Substitutions in an antibody Fv modelled against a molybdopterin synthase small subunit

The target was the molybdopterin synthase small subunit from unclassified Candidatus Bathyarchaeota: MFDLRVKVKAYATIRDAIGASVEVRLHEGASVKDLLNELTRSHGKSSSERVLDQSGGLLPYVKLLVNGRDIDLLNRLETKLKDGDEVALFPPVGGG

The starting Fv, numbered sequentially along each chain, was: VH: EVQLAESGGGLVQPGGSLRLSCAASGFTFSSYDMHWVRQVTGNGLEWVSTILSGGITFYSDSVKGRFTVSRENAKNALFLQINGLRAGDTAVYYCAREVEGETDYIDLWGRGTLVTVSS VL: DIQMTQSPSSLSASLGDRVTITCRASQTVRNYLNWYQQKPGKAPKLLIYGASNLHIGVPSRFSGSGSGTDFTLTISSLQPEDFATYYCQQIYNIWSRTFGQGTRLEIK

A model of the two together, with the target as the first chain:
């Protein structure tokens, strides 16, 4: 099966959990949801608490960008990834 | 003794509701991810819902919006609120414990509780 | 969701036979593949986790193999207590834990 290779850059407290930069291999047709699954499997299930809310959605202030574009402007967690995509994760920052 | 015991099943009319409970004993309940799995008589196993030890919940598409999983760690209890019941929800409902090892797996199941949705 | 397809759906076999059951995932589950045994009226029982690791107390005639999308459960020499229904399950995807449809193993 053909694998996608996606580079993940993490910032602030997410960086502490998964490191500043990590390459993730995914199946063809993979989405952002699949990427988050692989990150969780690589770093322990507790790491999901830093990016997911209690309903399994992305935490309100966590930003996830695919090639610089916010997934809120795309298909959110169902946004499809391509080989060579770069994903940036920003944690909640202060401010209500 | 390490065990899980489900209760709260019964006969209910379509559109009705039930609250299923699962009592855990003999282990540190708060440390484990927990699942609900159901089985229609004579048919296969169907995953229903998961609640992580930290409280994050997941649902199968067939129950999303109708079922709510919760846990009360102080009471060693897992719950499933099942609303908007349909004929297709008739099944034995199991609670199950997931163990985190090199990979994850379910090593402990309850005996199940029967939910019957009448016509 | 990741779909899990078992083959065959049912089979008949004699004591002492070697039996092979397959499980295919619609996308990679790496080695997060478990096998369960279930007898009528009873809860499922874990046999194999991580595709190939025998759970404690499971007889060595059971073995599992595979990774990614294709997995196999083998019983090397059937015993009377092995007649049951067998399920694979992927537990890789944190959003869903899907089971195969089951394989009913019957006495010939």
């Amino acid at each position: 099966m053909f694998d996608l290779r996606v580079k993940v850059k993490a910032y602030a407290t997410i960086r502490d959990a998964i490191g500043a930069s990590v390459e993730v291999r995914l199946h063809e047709g993979a989405s952002v949801k699949d990427l988050l699954n692989e990150l969780t499997r690589s770093h322990g299930k507790s790491s999901s608490e830093r990016v997911l809310d209690q309903s399994g959605g992305l935490l309100p202030y966590v930003k996830l960008l695919v090639n610089g574009r916010d997934i809120d402007l795309l298909n959110r967690l169902e946004t499809k990834l391509k080989d060579g995509d770069e994903v940036a994760l920003f944690p909640p920052v202060g401010g209500g | 003794e390490v065990q899980l015991a489900e209760s709260g099943g019964g006969l209910v009319q379509p559109g009705g509701s039930l609250r299923l409970s699962c009592a855990a004993s003999g282990f540190t309940f708060s440390s484990y991810d927990m699942h609900w799995v159901r089985q229609v008589t004579g048919n296969g196993l169907e995953w229903v819902s998961t609640i992580l030890s930290g409280g994050i919940t997941f649902y199968s598409d067939s129950v999303k919006g109708r079922f709510t999983v919760s846990r009360e760690n102080a009471k060693n209890a897992l719950f499933l609120q099942i609303n908007g019941l349909r004929a297709g929800d008739t099944a034995v409902y199991y609670c199950a414990r997931e163990v985190e090892g090199e990979t994850d797996y379910i090593d402990l199941w309850g005996r199940g509780t029967l939910v019957t949705v009448s016509s | 969701d990741i779909q899990m397809t078992q083959s065959p759906s049912s089979l008949s076999a004699s004591l002492g036979d070697r039996v092979t059951i397959t499980c295919r995932a619609s996308q990679t589950v790496r080695n997060y593949l478990n096998w369960y045994q279930q007898k009528p009226g009873k809860a499922p029982k874990l046999l194999i986790y991580g595709a190939s690791n025998l759970h404690i107390g499971v007889p060595s005639r059971f073995s599992g193999s595979g990774s990614g999308t294709d997995f196999t459960l083998t019983i090397s020499s059937l015993q009377p207590e092995d007649f049951a229904t067998y399920y694979c399950q992927q537990i890789y995807n944190i959003w869903s834990r899907t089971f195969g449809q089951g394989t009913r193993l019957e006495i010939k």

All structures and effects described here came from computer prediction, and none was measured.

The first mutant carried VH I56L in CDR-H2, where isoleucine lay against target Glu49 and Gln54. Binding was predicted to stay about the same. Leucine also reached target Leu52 and Asp53, but contacts elsewhere were lost, perhaps offsetting the gain. The starting design remained the reference, the best design so far.

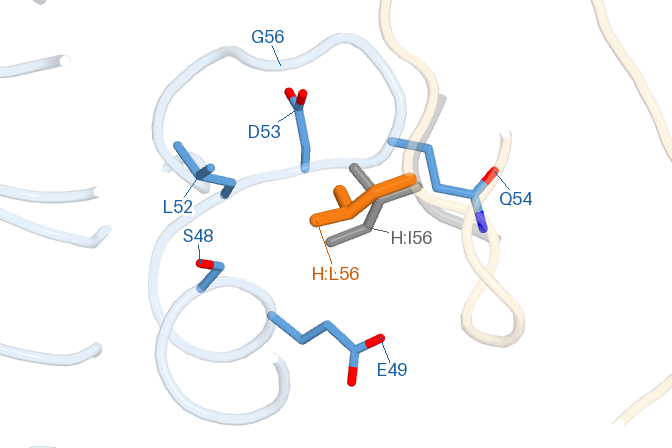
VH I56L near target Glu49, Leu52, Asp53 and Gln54, with the old side chain gray, the new one orange and target residues blue. The close-ups each come from a single predicted structure, whose polar contacts are dashed; a bond that most other predictions lack is treated as absent in the text.

VH D104T replaced a CDR-H3 aspartate that formed salt bridges with Arg41 and Lys45 on the target's helical face. The predicted effect was neutral, and the reference stood. Threonine only grazed Arg41, while VH Ser53 gained a hydrogen bond to Lys45. Exposed salt bridges often contribute little because water competes for the charges, which may explain the tolerance.

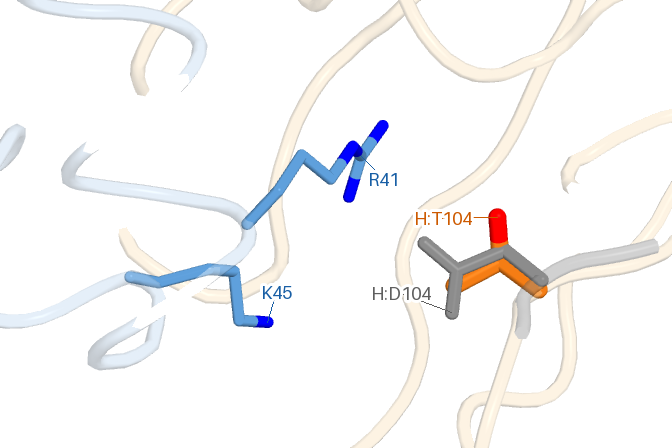
VH D104T beside target Arg41 and Lys45.

In CDR-H2, VH T57P removed a threonine hydrogen bonded to the backbone of target Gln54. No real change in binding was predicted, so the substitution was set aside. Proline lacks a backbone NH to donate, but its ring rested on target Gln54 and Ser55, apparently a fair exchange.

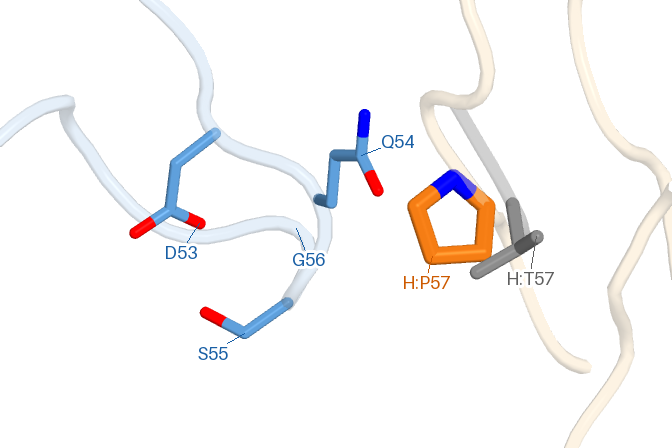
VH T57P beside target Gln54 and Ser55.

The next mutant combined VH L52F, at a CDR-H2 leucine that just brushed target Ser48, with VH D104T, again removing the salt bridges to target Arg41 and Lys45. The pair was predicted to strengthen binding and became the reference. Phe52 packed against Lys45, whose long hydrocarbon stem suits an aromatic ring, and Thr104 hardly met Arg41. Since D104T alone had been neutral, the phenylalanine was the likelier cause, although it was never tested alone.

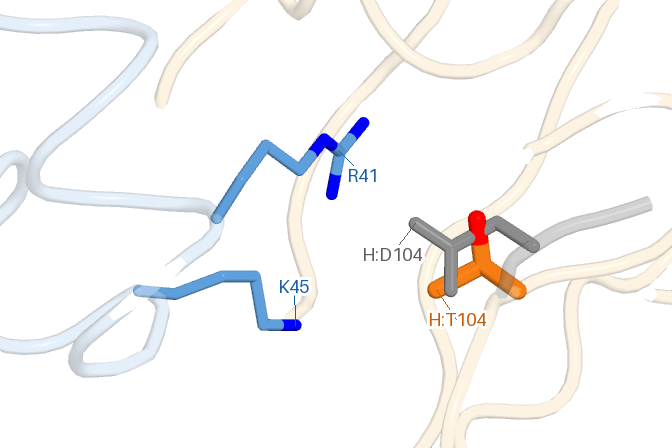
VH D104T, from the double mutant, beside target Arg41 and Lys45.

VL N93Y and I94N were made together in CDR-L3. Asn93 had only skimmed target Asn37 and Arg41, whereas Ile94 packed on target Asn37 and Thr40 and bonded to Asn37 through its backbone. Binding was predicted to weaken greatly, and both were dropped. The mutant could not be placed reliably on the target, so lost nonpolar packing at 94 could not be distinguished from crowding at 93.

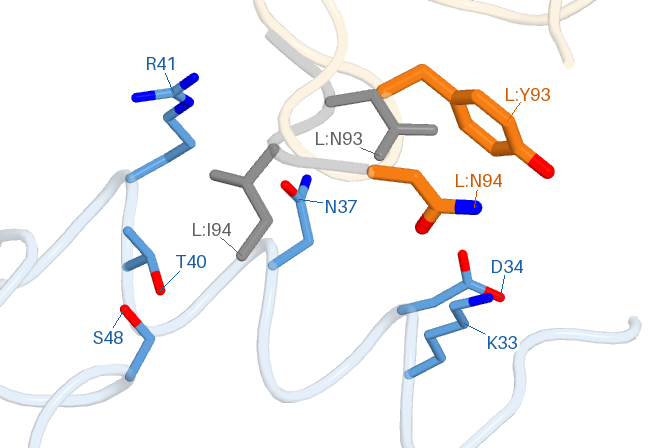
VL N93Y and I94N overlaid on the reference pose, near target Asn37, Thr40 and Arg41.

VL Y32D changed a CDR-L1 tyrosine that lay against target Arg41 and hydrogen bonded to its backbone. The predicted effect was strongly negative, and tyrosine stayed. No dependable binding arrangement emerged. Although aspartate complements arginine in charge, it probably could not replace the ring's reach and broad surface.

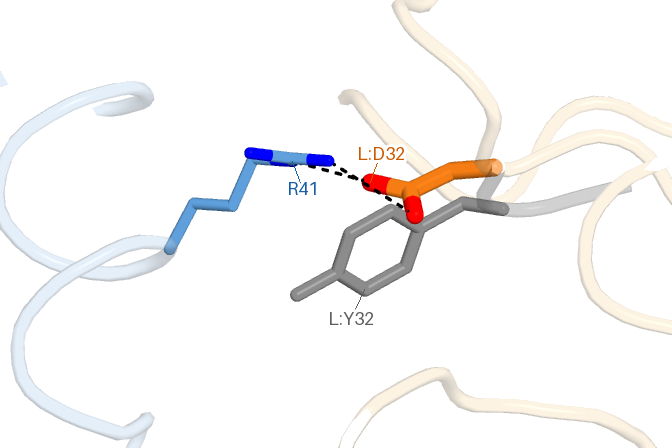
VL Y32D beside target Arg41.

Nearby in CDR-L1, VL R30Q replaced an arginine that formed a salt bridge with target Glu38. This substitution was expected to hurt and was not kept. Glutamine still hydrogen bonded to Glu38, suggesting that the positive charge itself mattered here.

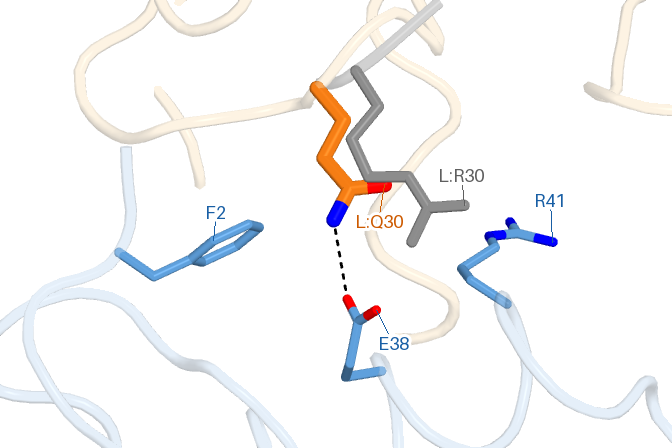
VL R30Q near target Glu38 and Arg41.

VH D33N was paired with VL Y32A. Asp33, in CDR-H1, had packed against target Lys45 and formed a salt bridge with it, while Tyr32 had held target Arg41. Together they were predicted to impair binding severely, leaving the reference unchanged. The model gave no trustworthy placement. Losing the tyrosine ring might have been enough, as Y32D suggested, so the value of Asp33 remained unresolved.

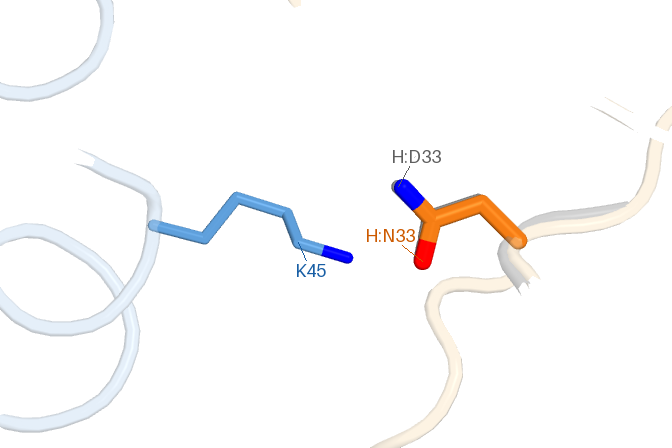
VH D33N, from the double mutant, overlaid on the reference pose beside target Lys45.

VH I56K returned to the isoleucine that now packed on target Glu49 and Leu52. It was predicted to weaken binding and was discarded. Lysine kept that packing, reached target Asp53 and made backbone-mediated hydrogen bonds with target Leu52 and Gln54, so the contacts did not explain the loss. Possibly its charge was costly to shield from water, since it formed no salt bridge despite its acidic neighbours.

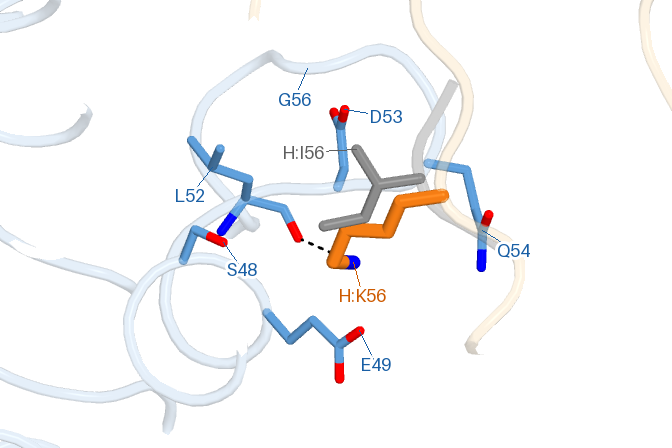
VH I56K near target Glu49, Leu52, Asp53 and Gln54.

VH T104S shortened the threonine that lay at the edge of target Arg41. Predicted binding was essentially unchanged, and threonine was retained. Serine made equally faint contact, consistent with a position that contributed little.

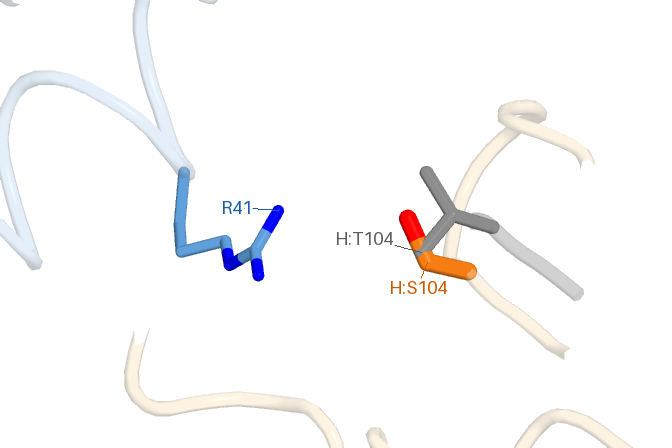
VH T104S beside target Arg41.

In CDR-H2, VH S53N replaced a serine that scarcely touched target Lys45. The substitution was expected to help, and this mutant became the reference. Asparagine hydrogen bonded to Lys45, probably because its longer side chain brought an acceptor oxygen within easy reach. VL Gln27 also gained contact with target His27.

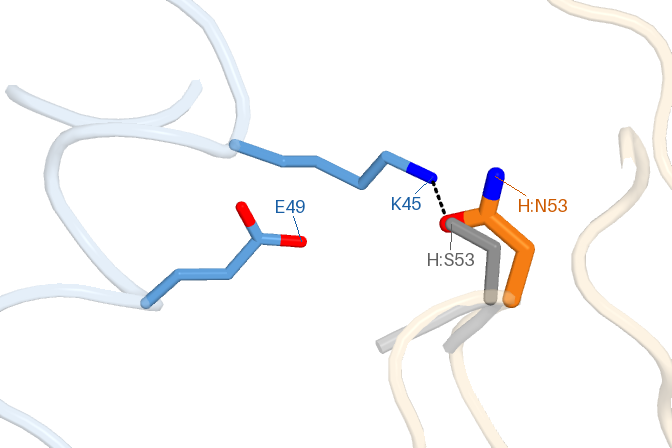
VH S53N near target Lys45 and Glu49.

VH T57P was then combined with VH T103P. Thr57 still bonded to the backbone of target Gln54, while Thr103, in CDR-H3, had no persistent target contact. The predicted effect was positive, and both prolines entered the reference. Pro57 packed on target Gln54 and Gly56, and Pro103 stayed clear of the target. Proline restricts the backbone and may have steadied the loops. T57P alone had been neutral, but in a different background, so neither substitution could be credited separately.

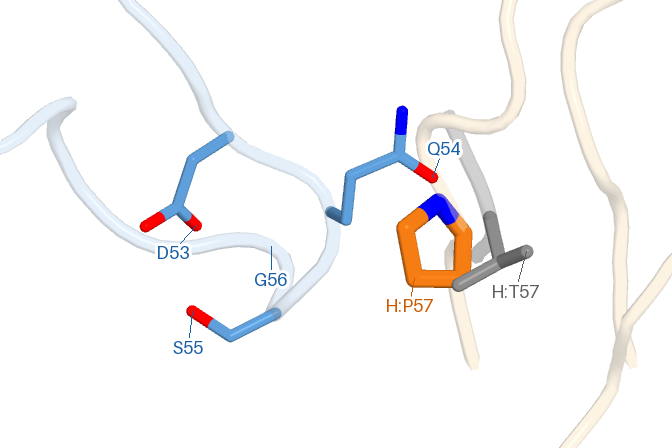
VH T57P, from the double mutant, near target Gln54 and Gly56.

VH N53S and G54M altered adjacent CDR-H2 residues, the asparagine bonded to target Lys45 and a glycine that brushed target Glu49 and Gln54. A large loss of binding was predicted, and the pair was rejected. Ser53 lost the hydrogen bond, while Met54 packed on Glu49. Undoing S53N probably explained part of the loss, and replacing a flexible glycine may also have strained the loop.

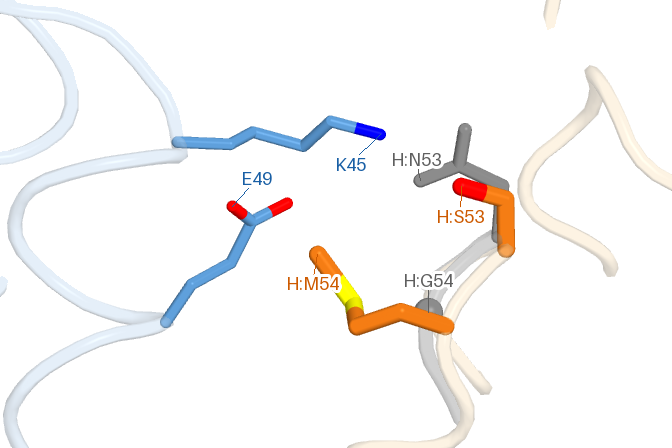
VH N53S and G54M near target Lys45 and Glu49.

VH I56L was tried again, with isoleucine packing on target Glu49 and Leu52. This time it was predicted to improve binding, and it joined the reference. Leucine added target Ser48 to those contacts, VH Phe52 reached Glu49, and the backbone of VH Gly55 bonded to target Gln54. The intervening substitutions at VH 52, 53 and 57 may have positioned the loop to exploit leucine's shape, showing how a result can depend on background.

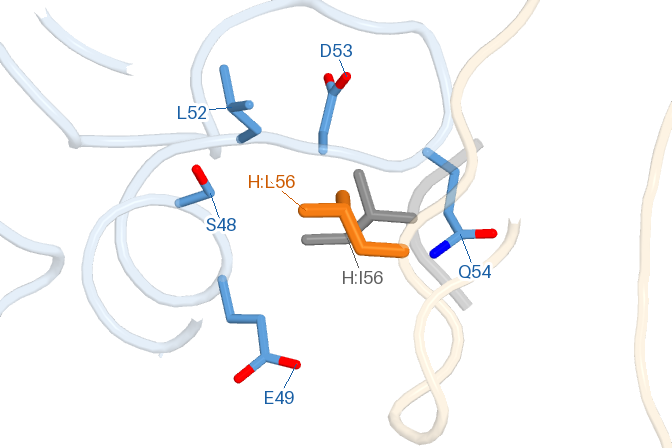
VH I56L near target Ser48, Glu49 and Leu52.

VH E102S replaced a CDR-H3 glutamate that had no lasting contact with the target. The predicted effect was negative, so glutamate was kept. Serine made no steady contact either, leaving the cause unclear, although longer-range attraction to target Arg41 may have been lost.

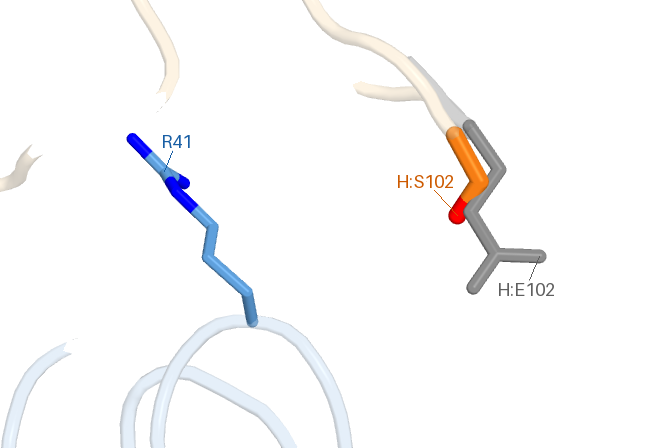
VH E102S near target Arg41.

In CDR-L3, VL Y92E replaced a tyrosine that hydrogen bonded to target Glu38, packed on target Arg41 and bonded to that arginine through its backbone. It was expected to hurt badly and was not adopted. Glutamate kept the backbone bond and added bonds to target Asn37, but lost the ring packing and placed a negative charge beside Glu38. Repulsion and lost packing probably outweighed the new bonds.

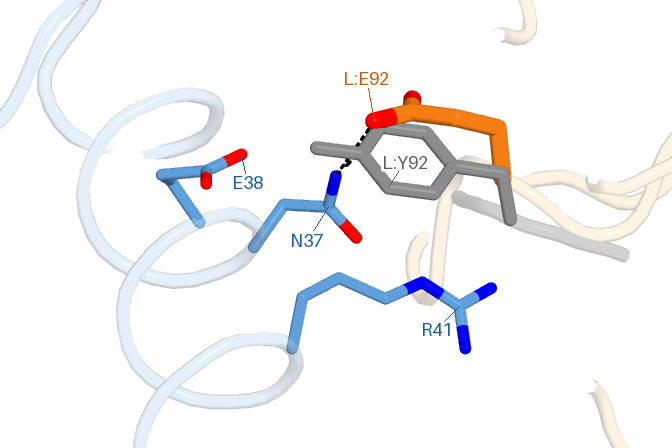
VL Y92E near target Asn37, Glu38 and Arg41.

VL N31S and I91N changed a CDR-L1 asparagine without steady target contact and a CDR-L3 isoleucine whose backbone bonded to target Arg41. Predicted binding hardly moved, and the reference was retained. Ser31 remained out of contact, and VH Glu102 gained a salt bridge to Arg41. Asn91 preserved the backbone bond, which presumably did not depend on the side chain.

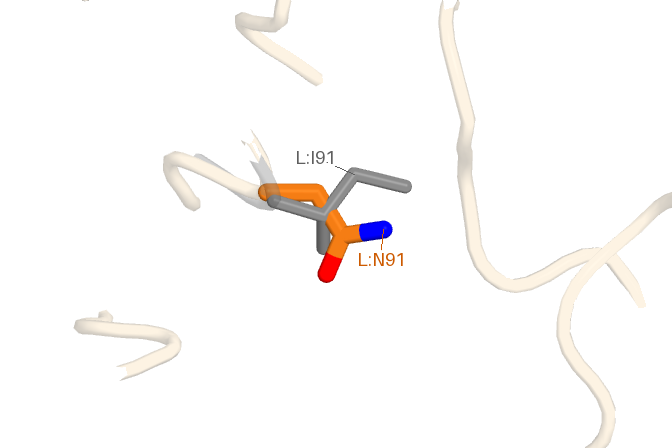
VL I91N, from the double mutant, with no target residue close enough to be drawn.

The best design carried VH L52F, S53N, I56L, T57P, T103P and D104T, with VL unchanged. Its interface was modelled with confidence, and it was predicted to bind far better than the starting Fv: VH: EVQLAESGGGLVQPGGSLRLSCAASGFTFSSYDMHWVRQVTGNGLEWVSTIFNGGLPFYSDSVKGRFTVSRENAKNALFLQINGLRAGDTAVYYCAREVEGEPTYIDLWGRGTLVTVSS VL: DIQMTQSPSSLSASLGDRVTITCRASQTVRNYLNWYQQKPGKAPKLLIYGASNLHIGVPSRFSGSGSGTDFTLTISSLQPEDFATYYCQQIYNIWSRTFGQGTRLEIK

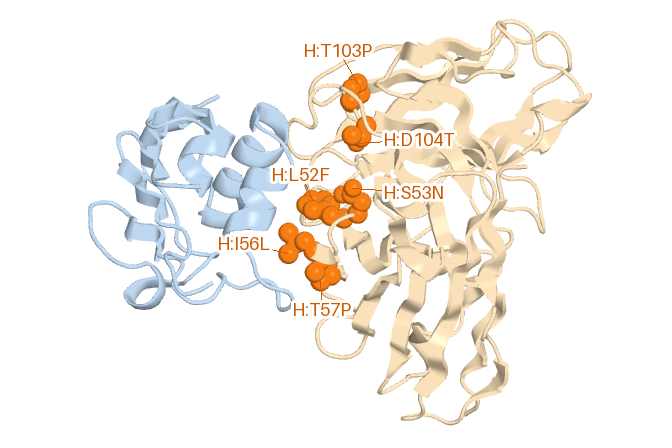
The whole final complex, with the target pale blue, the Fv pale orange and side chains that differ from the start as orange spheres.

Overall, the predictions favored aromatic surfaces and well-placed polar partners around the target's helical charges. Target Arg41 was best served by the rings of VL Tyr32 and Tyr92, and target Glu38 by the positive charge of VL Arg30. Target Lys45 was met by aromatic VH Phe52, the hydrogen bond acceptor VH Asn53 and acidic VH Asp33. Nonpolar packing supplied much of the rest, with VH Leu56 on target Ser48, Glu49 and Leu52, VH Pro57 on target Gln54, and VL Ile94 on target Asn37 and Thr40. VL Trp95 covered target Lys33, Leu36, Leu52 and Leu77, although it was never varied.

The predictions disfavored acidic replacements for either tyrosine, lysine at VH 56, and loss of the charge at VL 30 or VH 102. Paired results also argued for caution at VL 93 and 94 and at VH 54. Among the residues tried, VH 104 was tolerant, as VL 31 and 91 appeared to be when changed together.